Engineer: The target is a TLDc domain-containing protein from Ovalentaria.

Target sequence: IILSHLLIASTNKLFFFQVFGAFCSDPFRVSKYCYGTGETFLFSFNPDFQQYRWSGENSYFVSGNWESLQIGGGGGGFALWLDADLYHGASFSCPTFHNAPLSTHEDFIVQDVEVWTVQN

Starting nanobody, with both chains numbered sequentially as shown: QLQLVESGGGLVQPGGSLRLSCEASGFTSGYSMDAWYRQAPGKQRELVAFIMPFGGPLYADSVKGRFTISRDNAKNTVYLQMNSLRPEDTAIYYCAKLVLGGYGWLGAYWGKGTPVTVSS

In silico complex, binder last:
């Protein structure tokens, strides 16, 4: 059985709620190496729905350590980054997904995060 | 195939209450995020309230303490109880549902809107 994780983050900065996140093919974990598969994708709901699937350019889907969680990579950017306390986050475009930044501002304060384990 | 229908809007005096409903049809299974948005004439659409599948509700500061979002999964219906209404709450109110499927699928759905007018 393969368990997938859905991460949903929201922010309330500059009088706006923003909702965005990622579907990750693998459970989140601390690892020396990147993990995940091309089934990983990003989404944003601001207010129009946008989905960003794997571009095929690299395999830097998920990286987790004791200090942060990072989704996407390459080219000096990452699609979604959250600190260990799930309080600060950042979003940039990156080669893994050819995504637009998921948040209006590159840095944001997290209002809420939910992580779901999804079983298929 | 999933359709959302709002109801319960209308004309109400300041200080009054309304209960909006958003009934989903065609929804079979899965996790969903449910939200109410509103758009006043000449303004951008804004998030009013949302509820995660297993988390508590979140509210815009302008409605906190006056509005309550709730969900009845047996009826596939999401509610917005609006109390202590003010003229600035006048807007078209929309429900939205973000539905999570298997195989990395994610869909967003919007209702047609229900108008609310708060006026003497």
């Amino acid at each position: 059985i393969i368990l997938s994780h859905l991460l949903i983050a929201s922010t309330n900065k500059l009088f706006f709620f923003q909702v965005f996140g990622a579907f990750c093919s693998d459970p989140f974990r601390v690892s020396k190496y990147c993990y995940g598969t091309g089934e990983t994708f990003l989404f944003s709901f601001n207010p129009d729905f946008q989905q960003y699937r794997w571009s095929g350019e690299n395999s830097y889907f998920v990286s987790g350590n004791w200090e942060s969680l990072q989704i996407g990579g390459g080219g000096g950017g990452f699609a979604l980054w959250l600190d260990a306390d799930l309080y600060h986050g950042a979003s940039f475009s990156c080669p893994t997904f050819h995504n637009a930044p998921l948040s209006t501002h590159e840095d944001f304060i997290v209002q809420d995060v939910e992580v779901w384990t999804v079983q298929n | 195939q999933l359709q959302l229908v709002e109801s319960g809007g209308g004309l109400v005096q300041p200080g009054g209450s309304l209960r909006l409903s958003c009934e989903a049809s065609g929804f079979t299974s899965g996790y969903s995020m449910d939200a109410w948005y509103r758009q006043a004439p000449g303004k951008q659409r804004e998030l009013v309230a949302f509820i995660m599948p297993f988390g508590g509700p979140l509210y815009a500061d302008s409605v906190k303490g006056r509005f309550t979002i709730s969900r009845d999964n047996a009826k596939n219906t999401v509610y917005l109880q609006m109390n202590s209404l003010r003229p600035e709450d006048t807007a078209i109110y929309y429900c939205a549902k973000l539905v999570l499927g298997g195989y990395g699928w994610l869909g967003a759905y919007w209702g047609k809107g229900t108008p609310v007018t708060v006026s003497s």

Analyst: Every structure and effect on binding here is a computed prediction, presumably a sensible guess but never a measurement.

Engineer: What does Leu98→Glu do in the binder's CDR3?

Analyst: It is predicted to be damaging. Leu98 rests against the target's Phe49, whereas the glutamate variant cannot be placed reliably on the target. A likely reason is that a carboxylate gives up water beside an aromatic ring and gets little in return. The starting design remains the parent sequence.

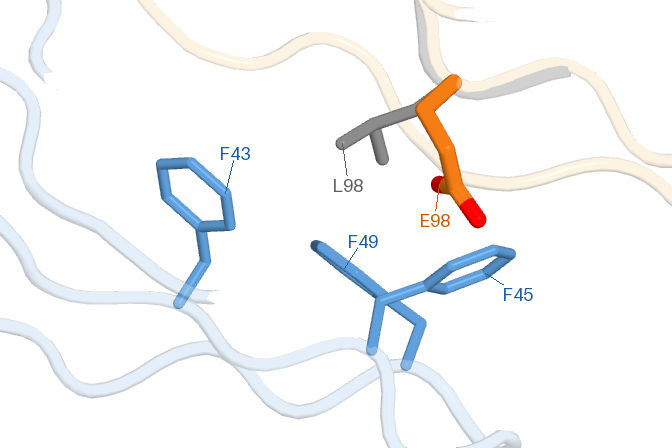
Leu98→Glu, with the old side chain gray, the new one orange, and target Phe43, Phe45 and Phe49 blue. Throughout, dashed lines are the polar contacts of just the one model drawn; a bond that most other predictions lack is treated as absent in the text.

Engineer: How about Tyr103→Arg, further along that loop?

Analyst: Predicted binding is essentially unchanged. Tyr103 has no consistent contact with the target, so there may be little to lose. The arginine variant's placement is uncertain, leaving no evidence of a new interaction, and the parent sequence keeps tyrosine.

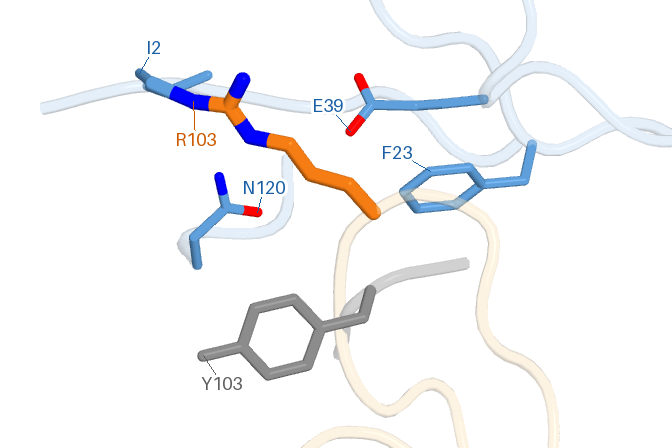
Tyr103→Arg, shown with target Ile2, Phe23, Glu39 and Asn120.

Engineer: And Leu98→Arg?

Analyst: Predicted binding is reduced, so leucine stays. Its contact with target Phe49 gives way to a complex with no dependable arrangement. Both charges have now fared poorly here, which suggests that the position needs a nonpolar side chain.

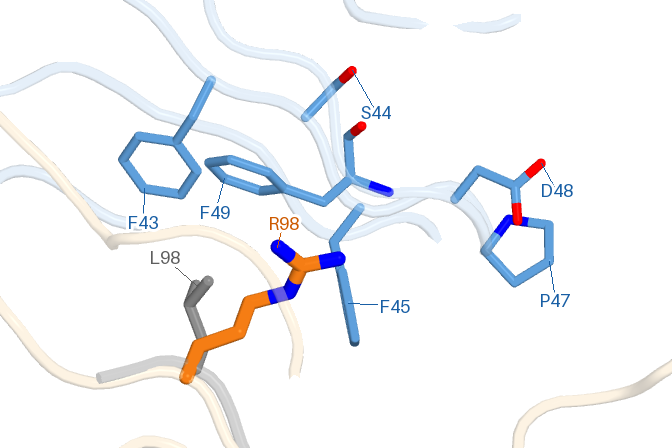
Leu98→Arg beside the target stretch from Phe43 to Phe49.

Engineer: What happens with Tyr31→Ile/Trp105→Glu, in CDR1 and CDR3?

Analyst: The pair is predicted to be advantageous and becomes the parent sequence. Ile31 lies against target Val118, as the tyrosine did. Trp105 only grazed target Phe41, and Glu105 has no regular partner in this model. Isoleucine may suit the aliphatic valine, or glutamate may suit an exposed site better than a large ring does. Since they arrive together, neither substitution can take the credit alone.

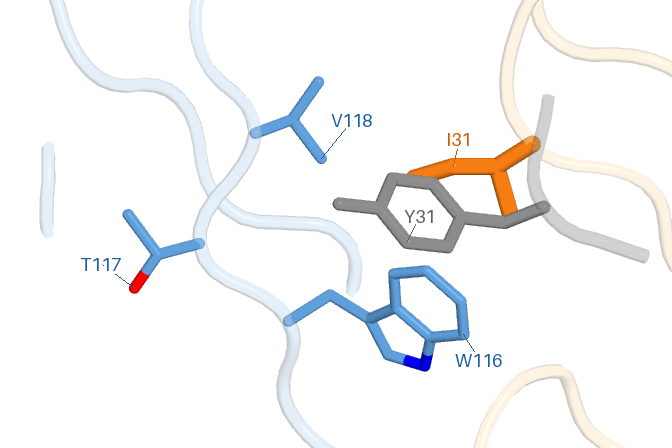
Tyr31→Ile with target Trp116, Thr117 and Val118.

Engineer: What about Met33→Asp/Leu100→Glu, in the same two loops?

Analyst: Predicted binding is greatly reduced, and neither is kept. In the parent sequence, Met33 contacts target Leu6, while Leu100 sits against target Phe23 and Phe41. With the two acids, no convincing binding arrangement emerges. Putting charges against these oily residues is probably costly, though the share of each substitution is unknown.

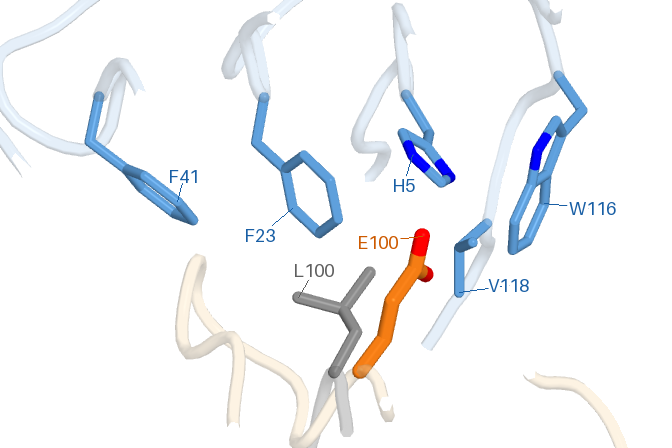
Leu100→Glu with target His5, Phe23, Phe41, Trp116 and Val118.

Engineer: How does Leu106→Asp in CDR3 fare?

Analyst: It is predicted to be tolerated, without enough benefit to be adopted. In this parent sequence Leu106 only brushes target Gln51, and the aspartate brushes target Phe49 instead. The binder also shifts. Its Met33 meets target Phe49, its Tyr37 hydrogen-bonds to the backbone of target Pro47, and its Met52 moves from target Glu114 to Leu6. Binder Leu47 and Ala108 lose target Val19 and Phe49, respectively. These gains and losses may roughly cancel.

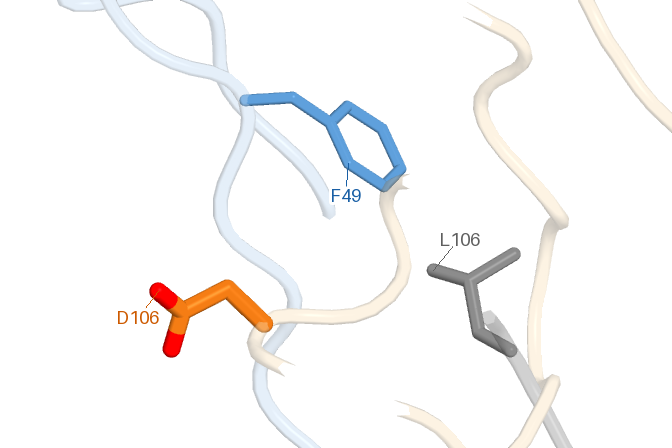
Leu106→Asp near target Phe49.

Engineer: What does Pro53→Asn do in CDR2?

Analyst: That substitution is predicted to be damaging, so proline stays. Pro53 makes only glancing contact with target Trp116, and the asparagine variant has no well-defined position on the target. So small a contact hardly explains the loss. Proline's restricted backbone may help hold the loop in shape.

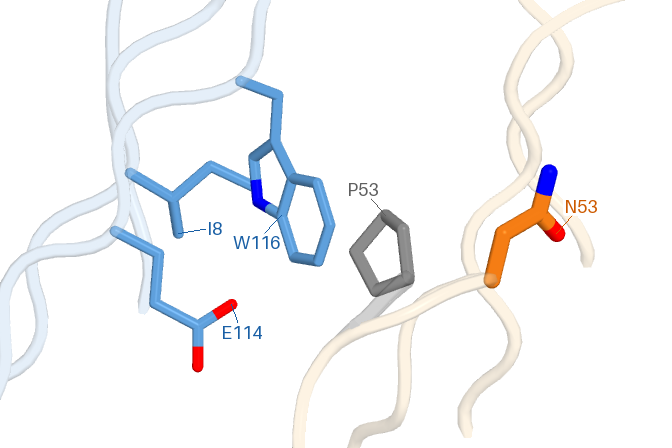
Pro53→Asn with target Ile8, Glu114 and Trp116.

Engineer: And Leu106→Gly?

Analyst: Predicted binding is reduced, and the parent sequence stands. Leucine's light touch on target Gln51 is replaced by an uncertain fit for the whole binder. Because aspartate is tolerated, lost hydrophobicity cannot be the whole explanation. Having no side chain at all may leave CDR3 too flexible.

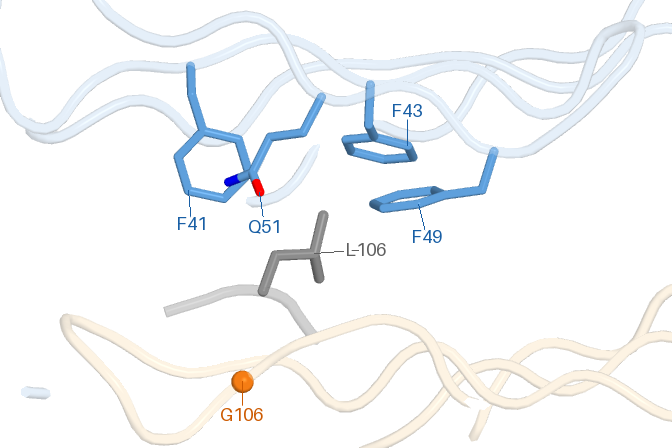
Leu106→Gly with target Phe41, Phe43, Phe49 and Gln51.

Engineer: What comes of Leu98→Phe?

Analyst: Predicted binding is greatly improved, and this variant becomes the parent sequence. Leu98 by now contacts target Phe43, Phe45 and Phe49, and phenylalanine engages Phe45 and Phe49. Elsewhere, backbone hydrogen bonds appear from binder Phe54 to target Glu114 and from binder Leu106 to target Gln51. Binder Ile31 and Leu47 lose target Val118 and Val19, respectively.

A broad, uncharged ring plausibly fits this aromatic patch better than leucine, consistent with the poor showing of glutamate and arginine. Some of the benefit may also come from how the loops settle around it.

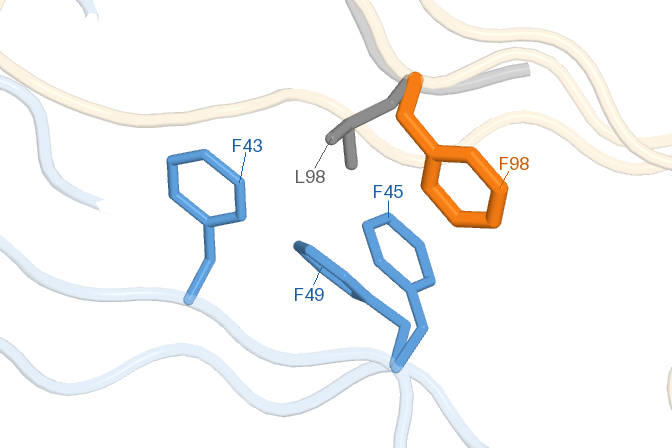
Leu98→Phe beside target Phe43, Phe45 and Phe49.

Engineer: With Phe98 in place, what does Leu106→Ala do?

Analyst: It is predicted to be severely damaging and is dropped. Leu106 now nestles against target Phe41, Phe43 and Phe49, alongside its backbone hydrogen bond to Gln51. The alanine variant cannot be positioned with any certainty. A methyl group is probably too short to cover those rings. Aspartate is tolerated in a background where leucine is hardly engaged, so the cost of a substitution seems to depend on how the loop sits.

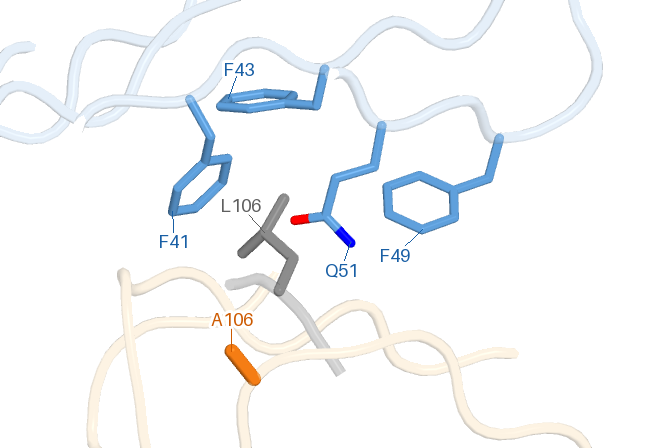
Leu106→Ala with target Phe41, Phe43, Phe49 and Gln51.

Engineer: How about Gly104→Pro, also in CDR3?

Analyst: Predicted binding is sharply reduced, so glycine stays. Gly104 skims target Glu39 and Phe41, while proline keeps no lasting contact. The binder moves, and although its Tyr37 gains packing against target Pro47, its Leu100 leaves target Phe23 and Val118. Binder Glu105 also loses the salt bridge it makes to target Arg53 in the parent sequence. Proline may forbid a backbone shape that positions these neighbours.

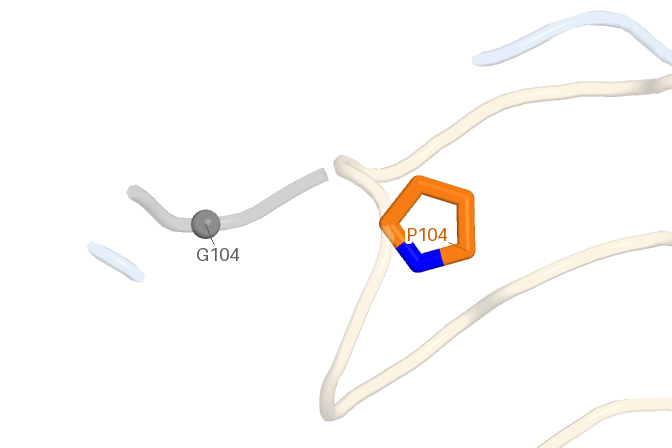
Gly104→Pro in the binder, with no target residue near enough to be drawn.

Engineer: What about Met33→Ile/Gly104→Leu?

Analyst: Together they are predicted to be strongly damaging, and neither is carried forward. Met33 reaches target Ile8, Phe43 and Phe45, but the shorter, branched isoleucine retains only Phe45. Leu104 loses glycine's faint contacts with target Glu39 and Phe41. Reduced reach at 33, a disturbed loop at 104, or both could be responsible.

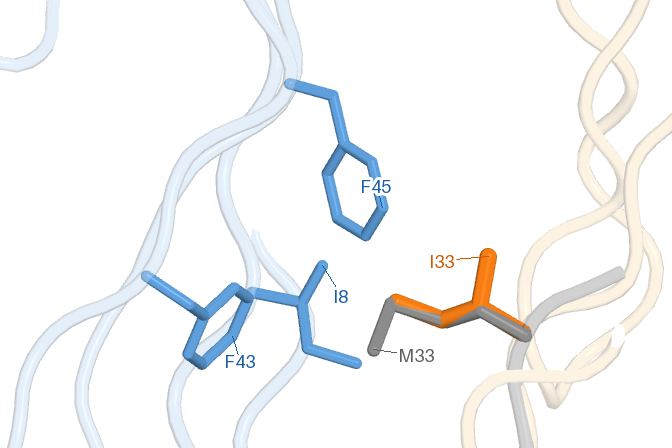
Met33→Ile with target Ile8, Phe43 and Phe45.

Engineer: How does Gly56→Thr in CDR2 fare?

Analyst: It is predicted to be advantageous and joins the parent sequence. Glycine has no persistent target contact, and threonine just reaches target Asp112. Nearby, binder Phe54 gains packing against target Glu114, while binder Gly55 loses its backbone hydrogen bond to that residue. Threonine's own contact is slight, so a local adjustment of CDR2 may matter more, but the contacts do not settle it.

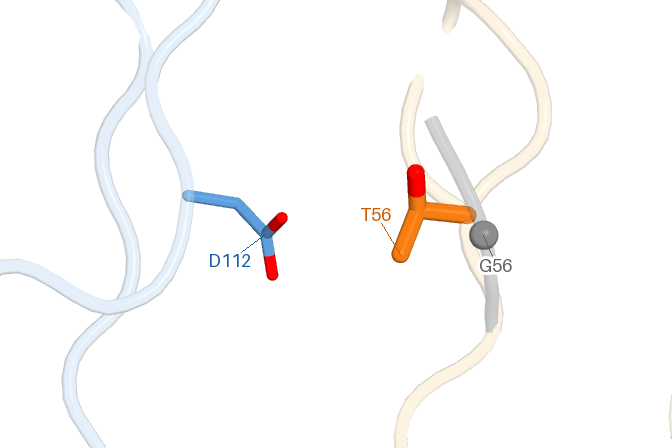
Gly56→Thr near target Asp112.

Engineer: And Leu58→Asn, in the same loop?

Analyst: Predicted binding is greatly reduced, and leucine is retained. Leu58 lies on target Phe17, whereas asparagine hydrogen-bonds to target Gln111 and Asp112 as the binder repositions. Binder Met33 trades target Phe43 for Val19, and binder Leu100 picks up target Phe43 and Phe45. Two framework links disappear: the hydrogen bond from binder Tyr37 to the backbone of target Pro47, and the salt bridge from binder Arg45 to target Asp48. The new hydrogen bonds, which must compete with water, apparently do not repay these losses.

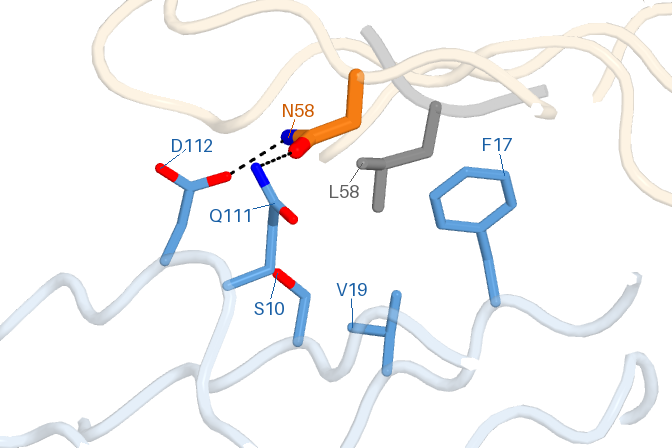
Leu58→Asn with target Ser10, Phe17, Val19, Gln111 and Asp112.

Engineer: What does Gly104→Pro do now that Thr56 is present?

Analyst: It is again predicted to be severely damaging and is left out. Glycine's light contacts with target Phe23, Glu39, Phe41 and Arg53 vanish. Binder Met33 loses target Phe43, binder Leu100 loses target Phe23, and the backbones of binder Asp61 and target Phe15 no longer hydrogen-bond. A constraint in CDR3 seems to affect even distant parts of the interface.

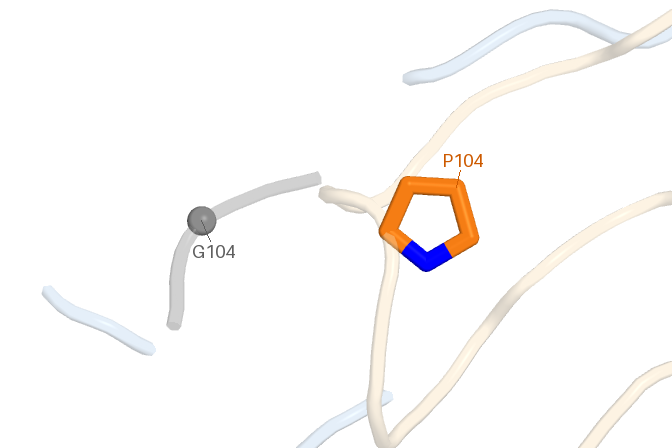
Gly104→Pro in the binder carrying Thr56, with no target residue within drawing range.

Engineer: What about Phe54→Gly/Gly104→Pro, in CDR2 and CDR3?

Analyst: Predicted binding is reduced, so the parent sequence is kept. Gly54 preserves the backbone hydrogen bond to target Glu114, which needs no side chain, but gives up the ring's packing on Glu114 and Trp116. Pro104 again lacks glycine's light contacts. Binder Leu100 exchanges target Phe23 and Val118 for Phe43, and binder Asp61 loses its backbone bond to target Phe15. The decline is milder than with proline alone, which the contacts do not explain.

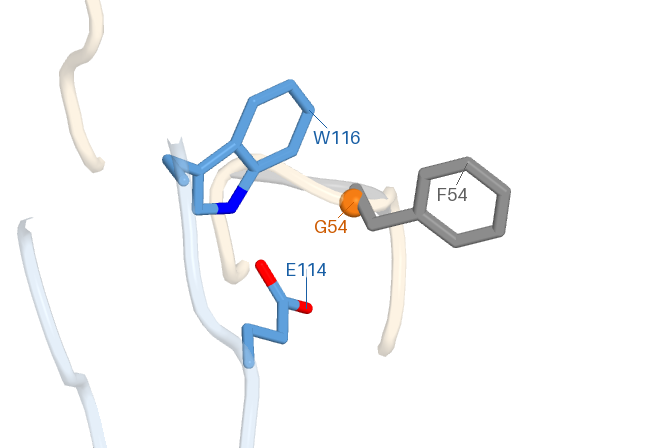
Phe54→Gly with target Glu114 and Trp116.

Engineer: Which design comes out best overall?

Analyst: The one carrying Tyr31→Ile/Gly56→Thr/Leu98→Phe/Trp105→Glu, whose predicted binding is greatly improved over the start and whose interface is modelled with confidence.

Final sequence: QLQLVESGGGLVQPGGSLRLSCEASGFTSGISMDAWYRQAPGKQRELVAFIMPFGTPLYADSVKGRFTISRDNAKNTVYLQMNSLRPEDTAIYYCAKFVLGGYGELGAYWGKGTPVTVSS

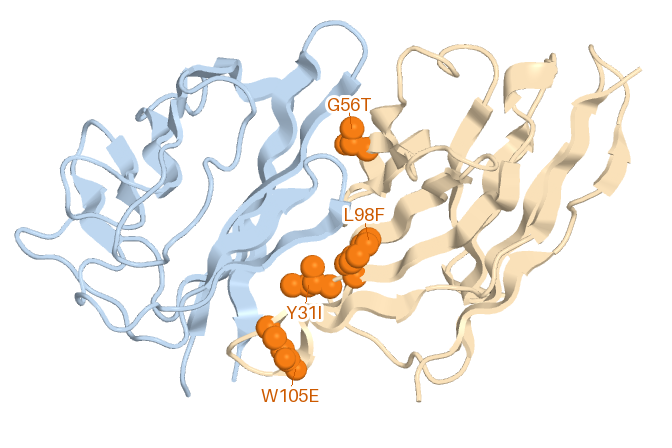
The whole final complex, with the target pale blue, the binder pale orange and side chains that differ from the start as orange spheres.

Engineer: What does this target want from a binder?

Analyst: The predictions favor nonpolar side chains covering the aromatic face of its strands. Binder Phe98, the clearest single gain, meets target Phe45 and Phe49. Binder Leu106 covers target Phe41, Phe43 and Phe49, and binder Leu58 covers target Phe17. Long, oily side chains also appear to suit binder positions 33 and 100, though those change only in pairs. Binder Ile31, Pro53 and Phe54 gather around target Trp116.

Polar links complete the modelled interface. Binder Arg45 and Glu105 form salt bridges with target Asp48 and Arg53, respectively, and binder Tyr37, Phe54, Asp61 and Leu106 make hydrogen bonds involving backbone atoms. The predictions also favor Gly104, Pro53 and Thr56 in the binder, possibly for the loop shapes they allow.

They disfavor charge at binder position 98, paired acids at 33 and 100, very small residues at 106, proline at 104, and asparagine at 53 or 58, even though at 58 it brings new hydrogen bonds.